Target, PH domain of the Arf-GAP with ANK repeat and PH domain-containing protein cnt-1, from Caenorhabditis elegans: DVMMEGYLYKRSSNAFKTWNRRWFQIKDKQLLYSHRSTDLEPATIMEENLRICLVRPAPSNIDRIGCFELVTPTRIHLLQADSESLCQDWMRALQRTIL

Starting binder, a nanobody: QVQLQESGGGTVQPGGSLKLSCSAAPEDYKKLKQAGWFRQAPGQEREFVAGIWLSGGATYYADSVKGRFTISRDNAMNAVYLQMNSVKAEDTAVYYCAAASEVGPLVLAESYAYWGQGTQVTVSS

Structure prediction before any mutation:
């Protein structure tokens, strides 16, 4: 049922723009996350329906390697994989799920 | 740079229907990636009503209009529409068409570079 999973950093939407490491999953056309891969707590739904989202590389003004954006009707999620190669893997998995 | 021409505003009875139109010249329209409708009532801040990403056609609506309003497009006519059904007194406002040549969040006014002059919709009780 899980299409892809792994750790990503997500940038907070608050004024401090902190980067938080979370365990992400693409499951049932949704993007979910939790604190750790072994957590028993319920995962948080970042996006309930990926089919109405768009994925793209992060803007050049982001001075971090491996960043991409998930654009939704209401906001942009800025995410970072541990490497550029993993970033490409995540974008492809998301694009496949959006189709 | 891009001029948006709005039409269709007017007075309508509660429960009635009205269709707003927003068009641009063909060479301008084809550059657009998204469009939306916002509204502003006197003494209120402008609020999002409906939006559409033009290449894929995905739409999004404010909760206050879901099920009553429909945003649509007609690429052959270089136009975007807002079909307003089951209108309420609360829908009285100036309605603005907005558009952008880049994709961004539909609900955010900051996502839109081009704005129409506004058209008045009045729901008379």
């Amino acid at each position: 049922d899980v299409m892809m999973e792994g750790y990503l950093y997500k940038r907070s939407s608050n004024a401090f723009k902190t980067w938080n490491r979370r365990w992400f999953q693409i499951k049932d056309k949704q993007l979910l996350y939790s604190h750790r891969s072994t957590d028993l707590e319920p995962a948080t739904i970042m996006e309930e329906n990926l089919r109405i989202c768009l994925v793209r590389p992060a803007p050049s003004n982001i001075d971090r390697i491996g960043c991409f954006e998930l654009v939704t009707p209401t906001r942009i999620h800025l995410l970072q994989a541990d490497s550029e190669s993993l970033c490409q893997d995540w974008m492809r998995a998301l694009q496949r799920t959006i189709l | 740079q891009v001029q948006l021409q709005e039409s269709g505003g007017g007075t309508v009875q509660p429960g009635g229907s009205l269709k707003l139109s927003c068009s641009a010249a063909p060479e301008d329209y084809k550059k657009l990636k998204q469009a939306g409708w916002f509204r502003q009532a006197p003494g209120q801040e402008r609020e999002f009503v409906a939006g559409i990403w033009l290449s894929g056609g995905a739409t999004y609506y404010a909760d206050s209009v879901k099920g009553r309003f429909t945003i649509s497009r007609d690429n052959a006519m270089n136009a975007v529409y807002l079909q307003m059904n089951s209108v309420k007194a609360e829908d009285t406002a100036v309605y603005y068409c907005a558009a952008a040549s880049e994709v961004g969040p539909l609900v955010l006014a900051e996502s839109y570079a081009y704005w129409g002059q506004g058209t008045q919709v009045t729901v008379s009780s």

Everything below, structures and outcomes alike, was computed by a structural model; the effects are plausible, but none has been verified at the bench. Residue numbers ran sequentially along each chain and did not follow an antibody numbering scheme.

The starting nanobody met the target with CDR2 and CDR3. Its site included the target's strand residues L54, R56, V71 and I76 and the loop T72, P73, T74 and R75: a largely nonpolar surface with some polar and charged groups. From CDR2, the binder's W53 lay across C53, L54, V71, T72 and P73, while Y60 sat against P73 and T74. From CDR3, V103 rested on L54 and V71 and made a backbone hydrogen bond to the target's R56. P105 fitted against T74, R75 and I76. L106 and V107 both paired backbone to backbone with P73; L106 also touched P73 with its side chain, and V107 touched T74. This design was the first incumbent.

## Trial 1: G104L/P105N

With G104L/P105N, the binder appeared, in the prediction, to bind the target far less tightly. The incumbent stayed. Both positions are in CDR3. G104 had only grazed the target's V71, whereas P105 had been in firm contact with T74, R75 and I76. In the mutant, the model could not place either new side chain reliably. Asparagine is polar where proline was compact and nonpolar, which may have cost the binder its fit against I76, but the two mutations came together and their effects could not be separated.

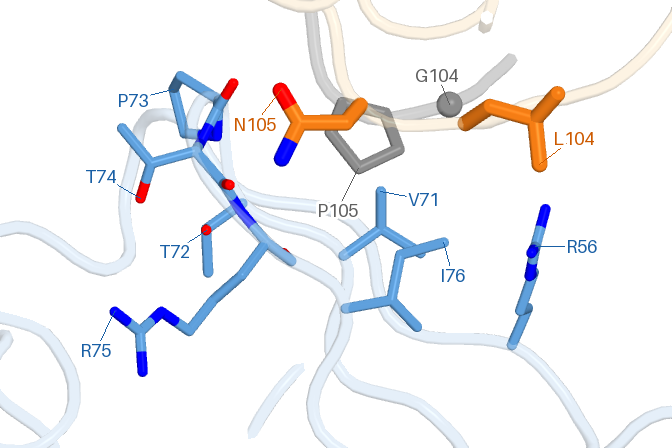
Close-up of G104L/P105N near the target's R56 and V71 to I76, with the old side chains in gray, the new ones in orange and the target's residues in blue. Each close-up shows one of several predicted models, with close polar atoms joined by dashes; the discussion ignores those that don't recur across predictions.

## Trial 2: Y60K/P105S/L108F

It seemed that Y60K/P105S/L108F, when placed in the incumbent, was strongly unfavorable to predicted binding. The incumbent was kept. Y60 in CDR2 had covered the target's P73 and T74; P105 in CDR3 had held T74, R75 and I76; L108, also in CDR3, had made only a marginal approach to T74. None of the replacements settled into a dependable position. Lysine lacks tyrosine's aromatic ring and serine is more polar than proline, so nonpolar contact was probably lost. Which mutation did most of the harm remained open.

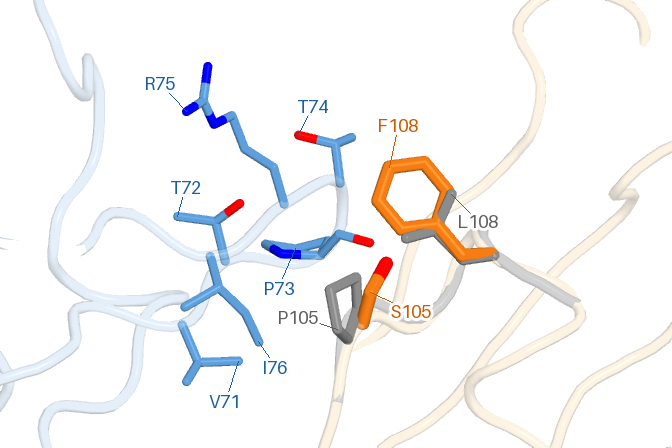
Close-up of P105S and L108F, laid onto the earlier design's pose, with the target's V71 to I76.

## Trial 3: Y60Q/P105K/L108F

Honestly, the Y60Q/P105K/L108F mutant looked like a step backward in the prediction. The incumbent remained in place. The same three positions changed as in the previous trial, so the same contacts were at stake: Y60 on the target's P73 and T74, P105 on T74, R75 and I76, and the slight touch of L108 on T74. Again the new residues had no trustworthy placement. Glutamine is polar and has no ring, and lysine is long and charged, so neither closely resembles what it replaced. The trial could not assign the loss to any one of them.

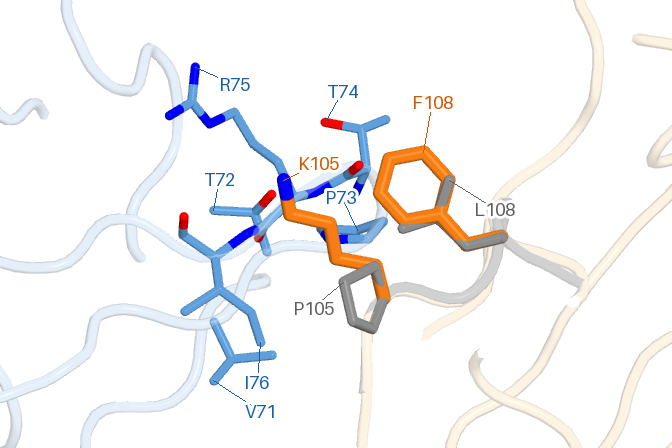
Close-up of P105K and L108F, laid onto the earlier design's pose, with the target's V71 to I76.

## Trial 4: P105W

With P105W, this binder was predicted to grip the target far worse. The incumbent was unchanged. Here P105 in CDR3 was altered alone, so the large loss could be traced to this position. The proline had rested on the target's T74, R75 and I76; the tryptophan could not be placed there with any certainty. Tryptophan is nonpolar enough for such a surface but far bulkier than proline. The likely reading is that this part of the interface had no room for it, and that nonpolar character alone was not sufficient.

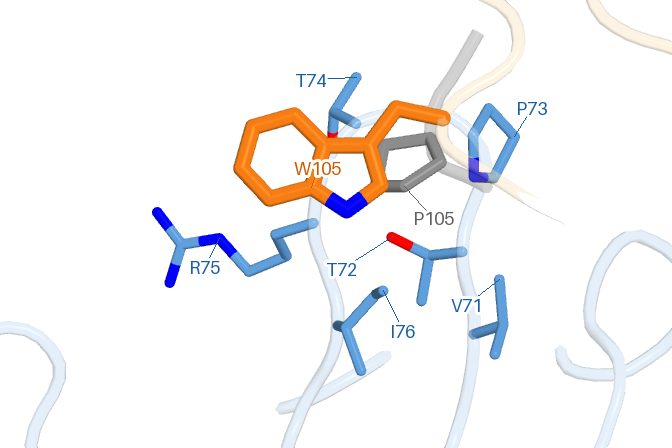
Close-up of P105W with the target's V71 to I76.

## Trial 5: V103Y

V103Y left the binder, by prediction, an equally good binder. With no gain to carry forward, the incumbent stayed. V103 in CDR3 had touched the target's L54 and V71, and its backbone had bonded to R56. Y103 kept L54 and the backbone bond but gave up V71. Nearby, the binder's W53 also lost its contacts with C53, V71 and T72. Despite those losses the predicted outcome hardly moved, which suggests that the contacts with V71 were not decisive. Tyrosine is larger than valine but still partly nonpolar, so it could remain against L54.

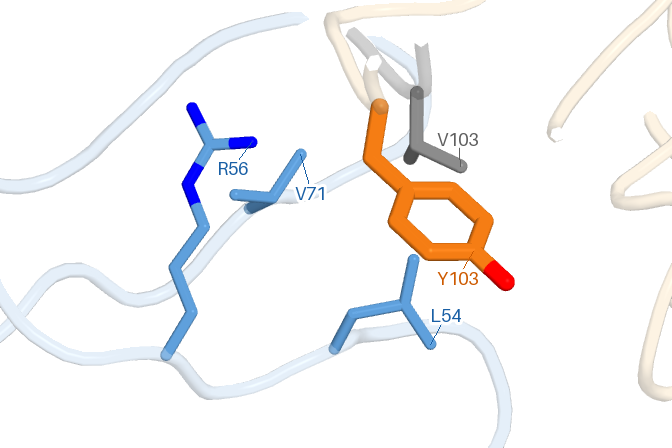
Close-up of V103Y with the target's L54, R56 and V71.

## Trial 6: W53F

With W53F, the binder appeared, in the model, to bind the target just as tightly. The incumbent stood. W53 in CDR2 had spread over the target's C53, L54, V71, T72 and P73. The smaller F53 held on to L54 and P73 and let the others go, while the binder's A58 picked up a contact with I52. Phenylalanine is still aromatic and nonpolar, which probably explains why it could keep L54 and P73. The extra reach of tryptophan seemed to bring little further benefit.

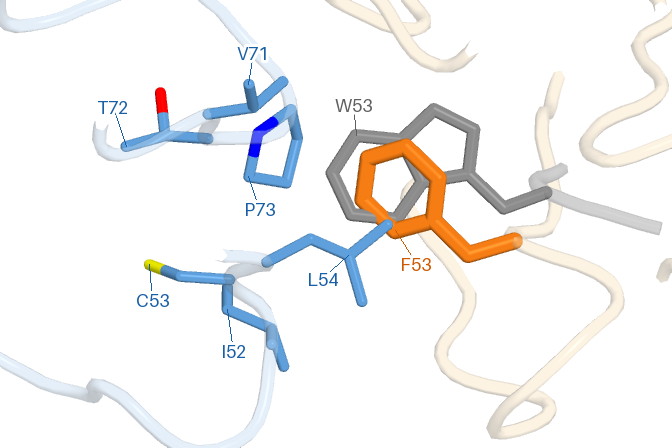
Close-up of W53F with the target's I52, C53, L54, V71, T72 and P73.

## Trial 7: P105S

It seemed that P105S, when placed in the incumbent, was very unfavorable to predicted binding. The incumbent was retained. This was another mutation of P105 by itself, again in CDR3 against the target's T74, R75 and I76, and again the model found no reliable position for the new side chain. Serine is small, so bulk could not be the complaint this time; its polarity, and the loss of proline's nonpolar surface, may have been. Together with P105W, the result suggested a position that needed a residue both compact and nonpolar.

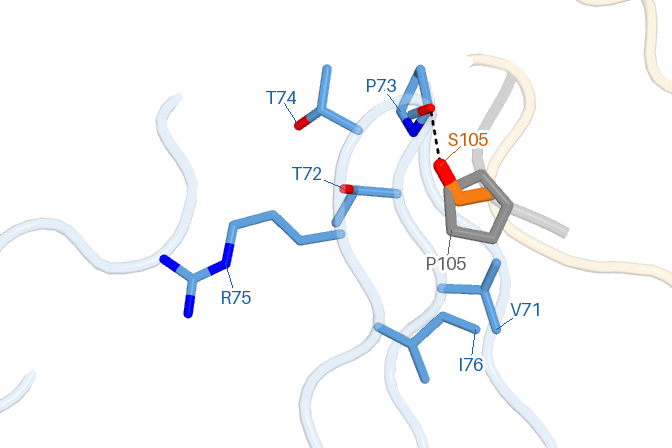
Close-up of P105S with the target's V71 to I76.

## Trial 8: K30S/V103Y

Honestly, the K30S/V103Y mutant looked like a wash in the prediction. The incumbent did not change. K30 in CDR1 had made no lasting contact with the target, and S30 made none either. At position 103 in CDR3, tyrosine behaved as it had alone: it stayed on the target's L54, kept the backbone bond to R56 and released V71. Trading a charged lysine for a small serine at a residue away from the interface would be expected to matter little, and nothing here contradicted that.

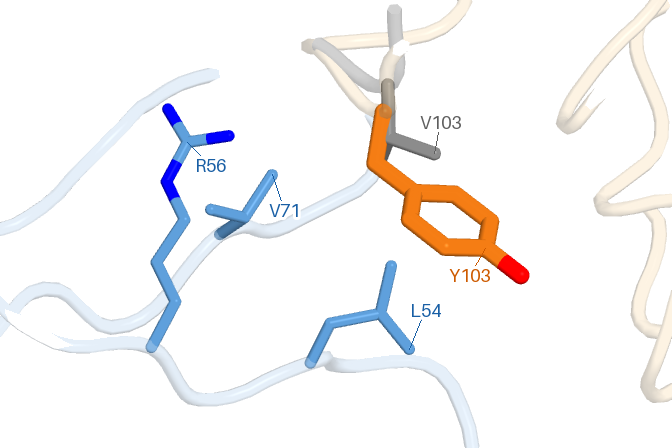
Close-up of V103Y with the target's L54, R56 and V71.

## Trial 9: A58L

With A58L, this binder was predicted to grip the target better, and it became the new incumbent. A58 in CDR2 had made no steady contact with the target. L58 reached the target's I52 and rested against it. Leucine is larger than alanine and just as nonpolar, so the probable benefit was new hydrophobic contact with the isoleucine. As the only mutation in the trial, it could be given the credit.

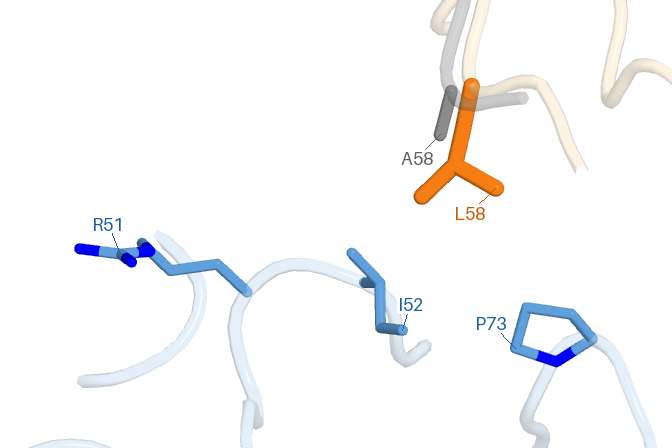
Close-up of A58L with the target's R51, I52 and P73.

## Trial 10: W53M/V103A/P105D

W53M/V103A/P105D left the binder, by prediction, a much weaker binder. The A58L design stayed as the incumbent. In it, W53 covered the target's C53, L54, V71, T72 and P73; V103 touched L54 and bonded through its backbone to R56; and P105 held T74, R75 and I76. None of the three replacements could be placed with assurance. Aspartate is charged, unlike proline, and the earlier single mutations at P105 had also failed badly, so P105D was a likely contributor. What W53M and V103A did on their own could not be told.

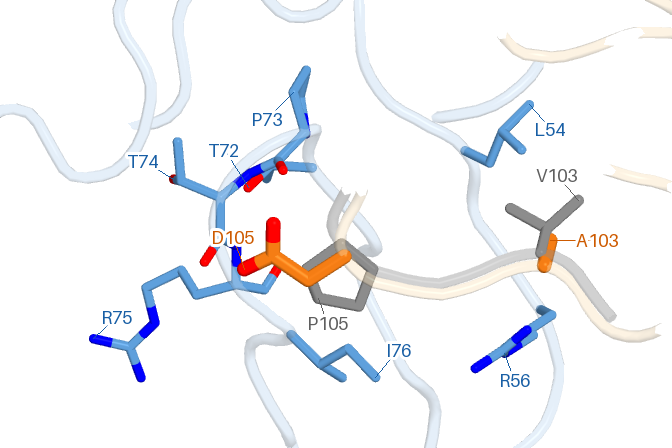
Close-up of V103A and P105D, laid onto the earlier design's pose, with the target's L54, R56, T72, P73, T74, R75 and I76.

## Trial 11: W53N/P105L/V107L

With W53N/P105L/V107L, the binder appeared, in the prediction, to bind the target far less tightly. The incumbent was kept. W53 had its broad CDR2 contact to lose, P105 its place on the target's T74, R75 and I76, and V107 in CDR3 its backbone pairing with P73 and side-chain contact with T74. The model settled on no clear position for any of the new residues. Leucine at 105 is nonpolar but larger than proline, and asparagine at 53 is polar and has no ring. Either might have hurt; the trial did not separate them.

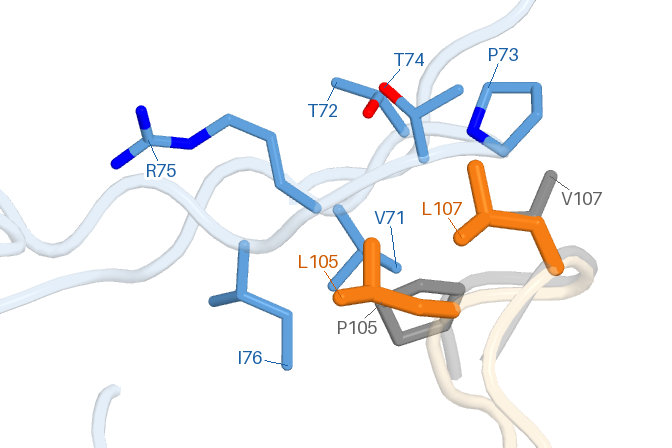
Close-up of P105L and V107L, laid onto the earlier design's pose, with the target's V71 to I76.

## Trial 12: V103N

It seemed that V103N, when placed in the incumbent, was inconsequential for predicted binding. The incumbent remained. In CDR3, V103 had touched the target's L54 and made a backbone bond to R56, and N103 did both as well. Asparagine is polar where valine is not, yet the swap carried no visible penalty. Since tyrosine had also been tolerated here, the position appeared forgiving about its side chain.

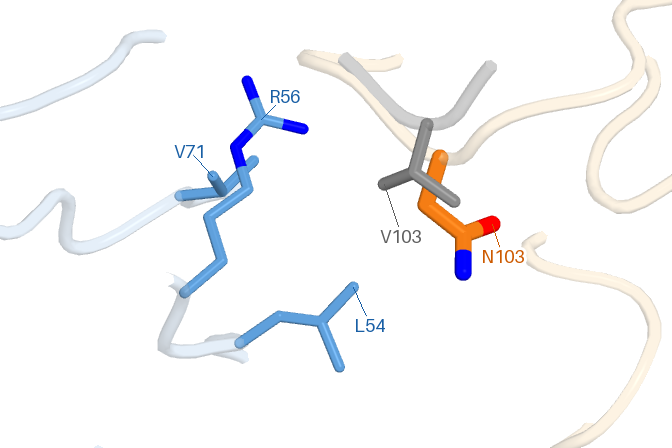
Close-up of V103N with the target's L54, R56 and V71.

## Trial 13: V103P/V107L

Honestly, the V103P/V107L mutant looked like a step backward in the prediction. The incumbent held. Yet the contacts at both CDR3 positions read the same before and after: residue 103 on the target's L54 with its backbone bond to R56, and residue 107 paired through its backbone with P73 and resting on T74. The contacts therefore did not explain the loss, and the trial did not show which mutation caused it.

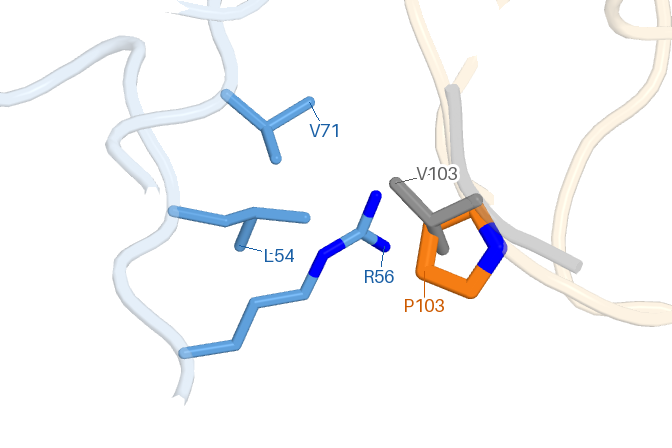
Close-up of V103P with the target's L54, R56 and V71.

## Trial 14: Y60W

With Y60W, this binder was predicted to grip the target better, and it became the incumbent, still carrying A58L. Y60 in CDR2 had sat on the target's P73 and T74. W60 kept both and added I52, the isoleucine that L58 also touched. Tryptophan is the larger aromatic residue, so the gain probably came from the additional nonpolar contact.

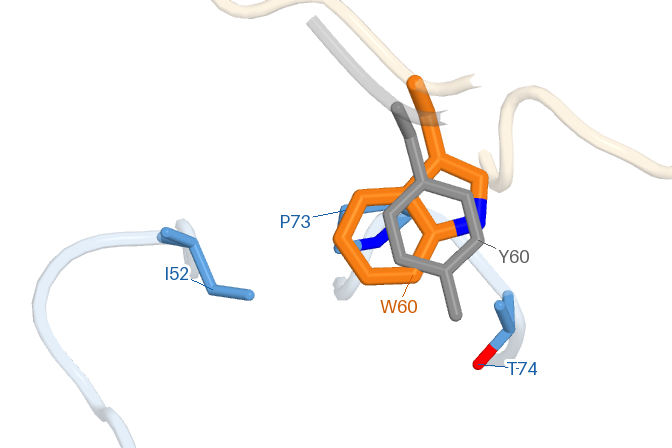
Close-up of Y60W with the target's I52, P73 and T74.

## Trial 15: T59P

T59P left the binder, by prediction, a weaker binder. The Y60W design stayed as the incumbent. T59 in CDR2 had no steady contact with the target, and neither did P59. The one recorded change elsewhere was a gain, with the side chain of the binder's L106 coming to rest on the target's P73. The contacts offered no reason for the loss.

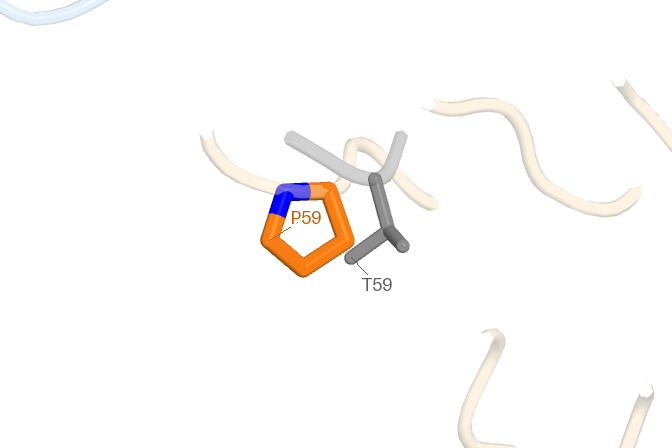
Close-up of T59P, with no target residue close enough to be drawn.

## Trial 16: W53R/G56R/T59P

With W53R/G56R/T59P, the binder appeared, in the model, to bind the target more tightly, and it became the new incumbent. All three positions are in CDR2. W53 had been lying on the target's L54, V71, T72 and P73. R53 left them for I52, touching it and hydrogen-bonding to its backbone. G56 had made no steady contact; the binder's R56 now bonded to the backbone of the target's I98 and L99, although it sat near the like-charged R51. P59 only skimmed I52. L58 gained R51 and L106 gained P73, while V103 lost its backbone bond to the target's R56. Arginine is long and polar, so the new hydrogen bonds probably helped. T59P had looked harmful alone, but the shares of W53R and G56R were not separated.

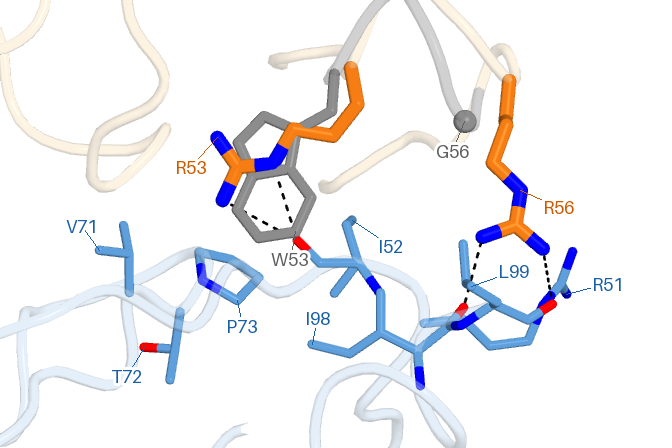
Close-up of W53R/G56R, with the old binder laid onto the new pose and the target's R51, I52, V71, T72, P73, I98 and L99.

## Trial 17: P105K

It seemed that P105K, when placed in the incumbent, was highly unfavorable to predicted binding. The incumbent stayed. P105 in CDR3 still rested on the target's T74, R75 and I76 in the rebuilt interface, and K105 found no dependable place there. Lysine is long and charged, the opposite of a compact, nonpolar proline. As a single mutation, it showed that this position had stayed just as demanding after the changes in CDR2.

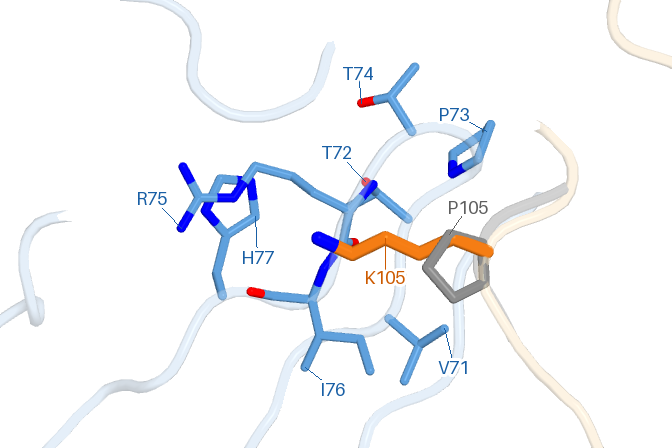
Close-up of P105K, laid onto the earlier design's pose, with the target's V71 to H77.

## Trial 18: W60Y/V103N

Honestly, the W60Y/V103N mutant looked like an improvement in the prediction, and it became the incumbent. In CDR2, W60 had touched the target's I52, P73 and T74; Y60, the original residue, kept P73 and T74 but not I52. In CDR3, N103 stayed on L54 as V103 had. Elsewhere the binder's R53 gained L54, and L106 gained I52. With R53 and R56 now in CDR2, tryptophan's extra contact may no longer have been needed, but the two mutations were not tested apart in this setting.

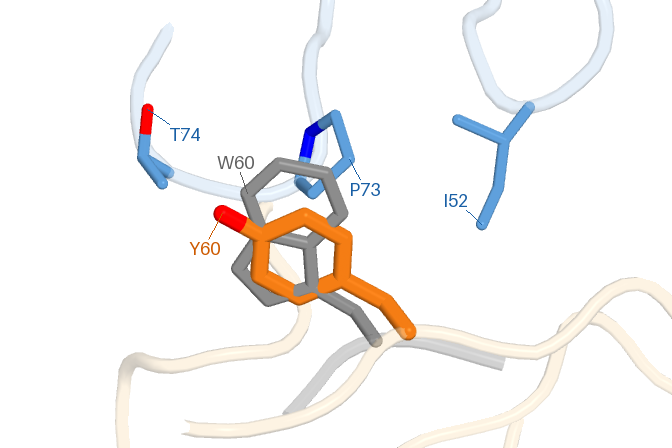
Close-up of W60Y with the target's I52, P73 and T74.

## Trial 19: L58S/P105F/L108M

With L58S/P105F/L108M, this binder was predicted to grip the target far worse. The incumbent was not replaced. L58 in CDR2 had rested on the target's R51 and I52, P105 in CDR3 on T74, R75 and I76, and L108 had barely reached T74. No replacement took up a reliable position. Serine is too small and polar to stand in for leucine, and phenylalanine is much bulkier than proline. Either could have contributed, and P105 had failed every earlier change.

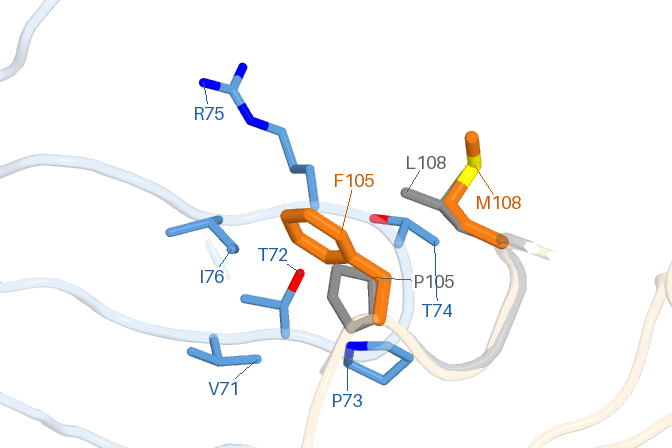
Close-up of P105F and L108M, laid onto the earlier design's pose, with the target's V71 to I76.

## The final design

The overall best was the W60Y/V103N design from trial 18, predicted to bind far better than the starting nanobody. It differed from the start by W53R, G56R, A58L, T59P and V103N, with Y60 back to its original identity: QVQLQESGGGTVQPGGSLKLSCSAAPEDYKKLKQAGWFRQAPGQEREFVAGIRLSRGLPYYADSVKGRFTISRDNAMNAVYLQMNSVKAEDTAVYYCAAASENGPLVLAESYAYWGQGTQVTVSS

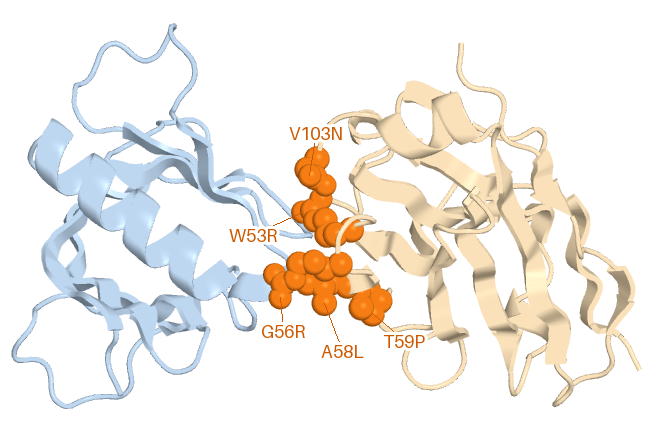
The whole final complex, with the target in pale blue, the binder in pale orange and the side chains that differ from the start as orange spheres.

## What this target wants from a binder

The predictions favored a CDR3 that keeps P105 against the target's T74, R75 and I76. Every replacement there came with a loss, and tryptophan, serine and lysine each did large damage alone. Polar, charged and bulky residues are all best avoided; what seems to suit the spot is a side chain both compact and nonpolar. Beside it, L106 and V107 carried the backbone pairing with the target's P73. L106 was never changed, and V107L appeared only in losing combinations, so keeping both is the cautious choice. Position 103 was tolerant: valine, tyrosine and asparagine were predicted to perform alike when tested singly.

In CDR2, the predictions favored a larger nonpolar residue at 58, where leucine met the target's I52 and later R51. Position 60 suited an aromatic residue on P73 and T74. Tryptophan beat tyrosine in one setting, yet tyrosine returned in the best design, so the choice seems to depend on its neighbors. Lysine and glutamine there were tried only alongside P105 changes and remain unjudged.

Position 53 accepted tryptophan or phenylalanine equally well, and arginine was part of a winning combination. Arginine at 56 belonged to that same combination, reaching the backbone at the target's I98 in the final design despite the nearby positive charge of R51. The pair is promising, but how much each arginine adds is unknown. T59P deserves caution: it looked harmful alone and was carried forward only in their company.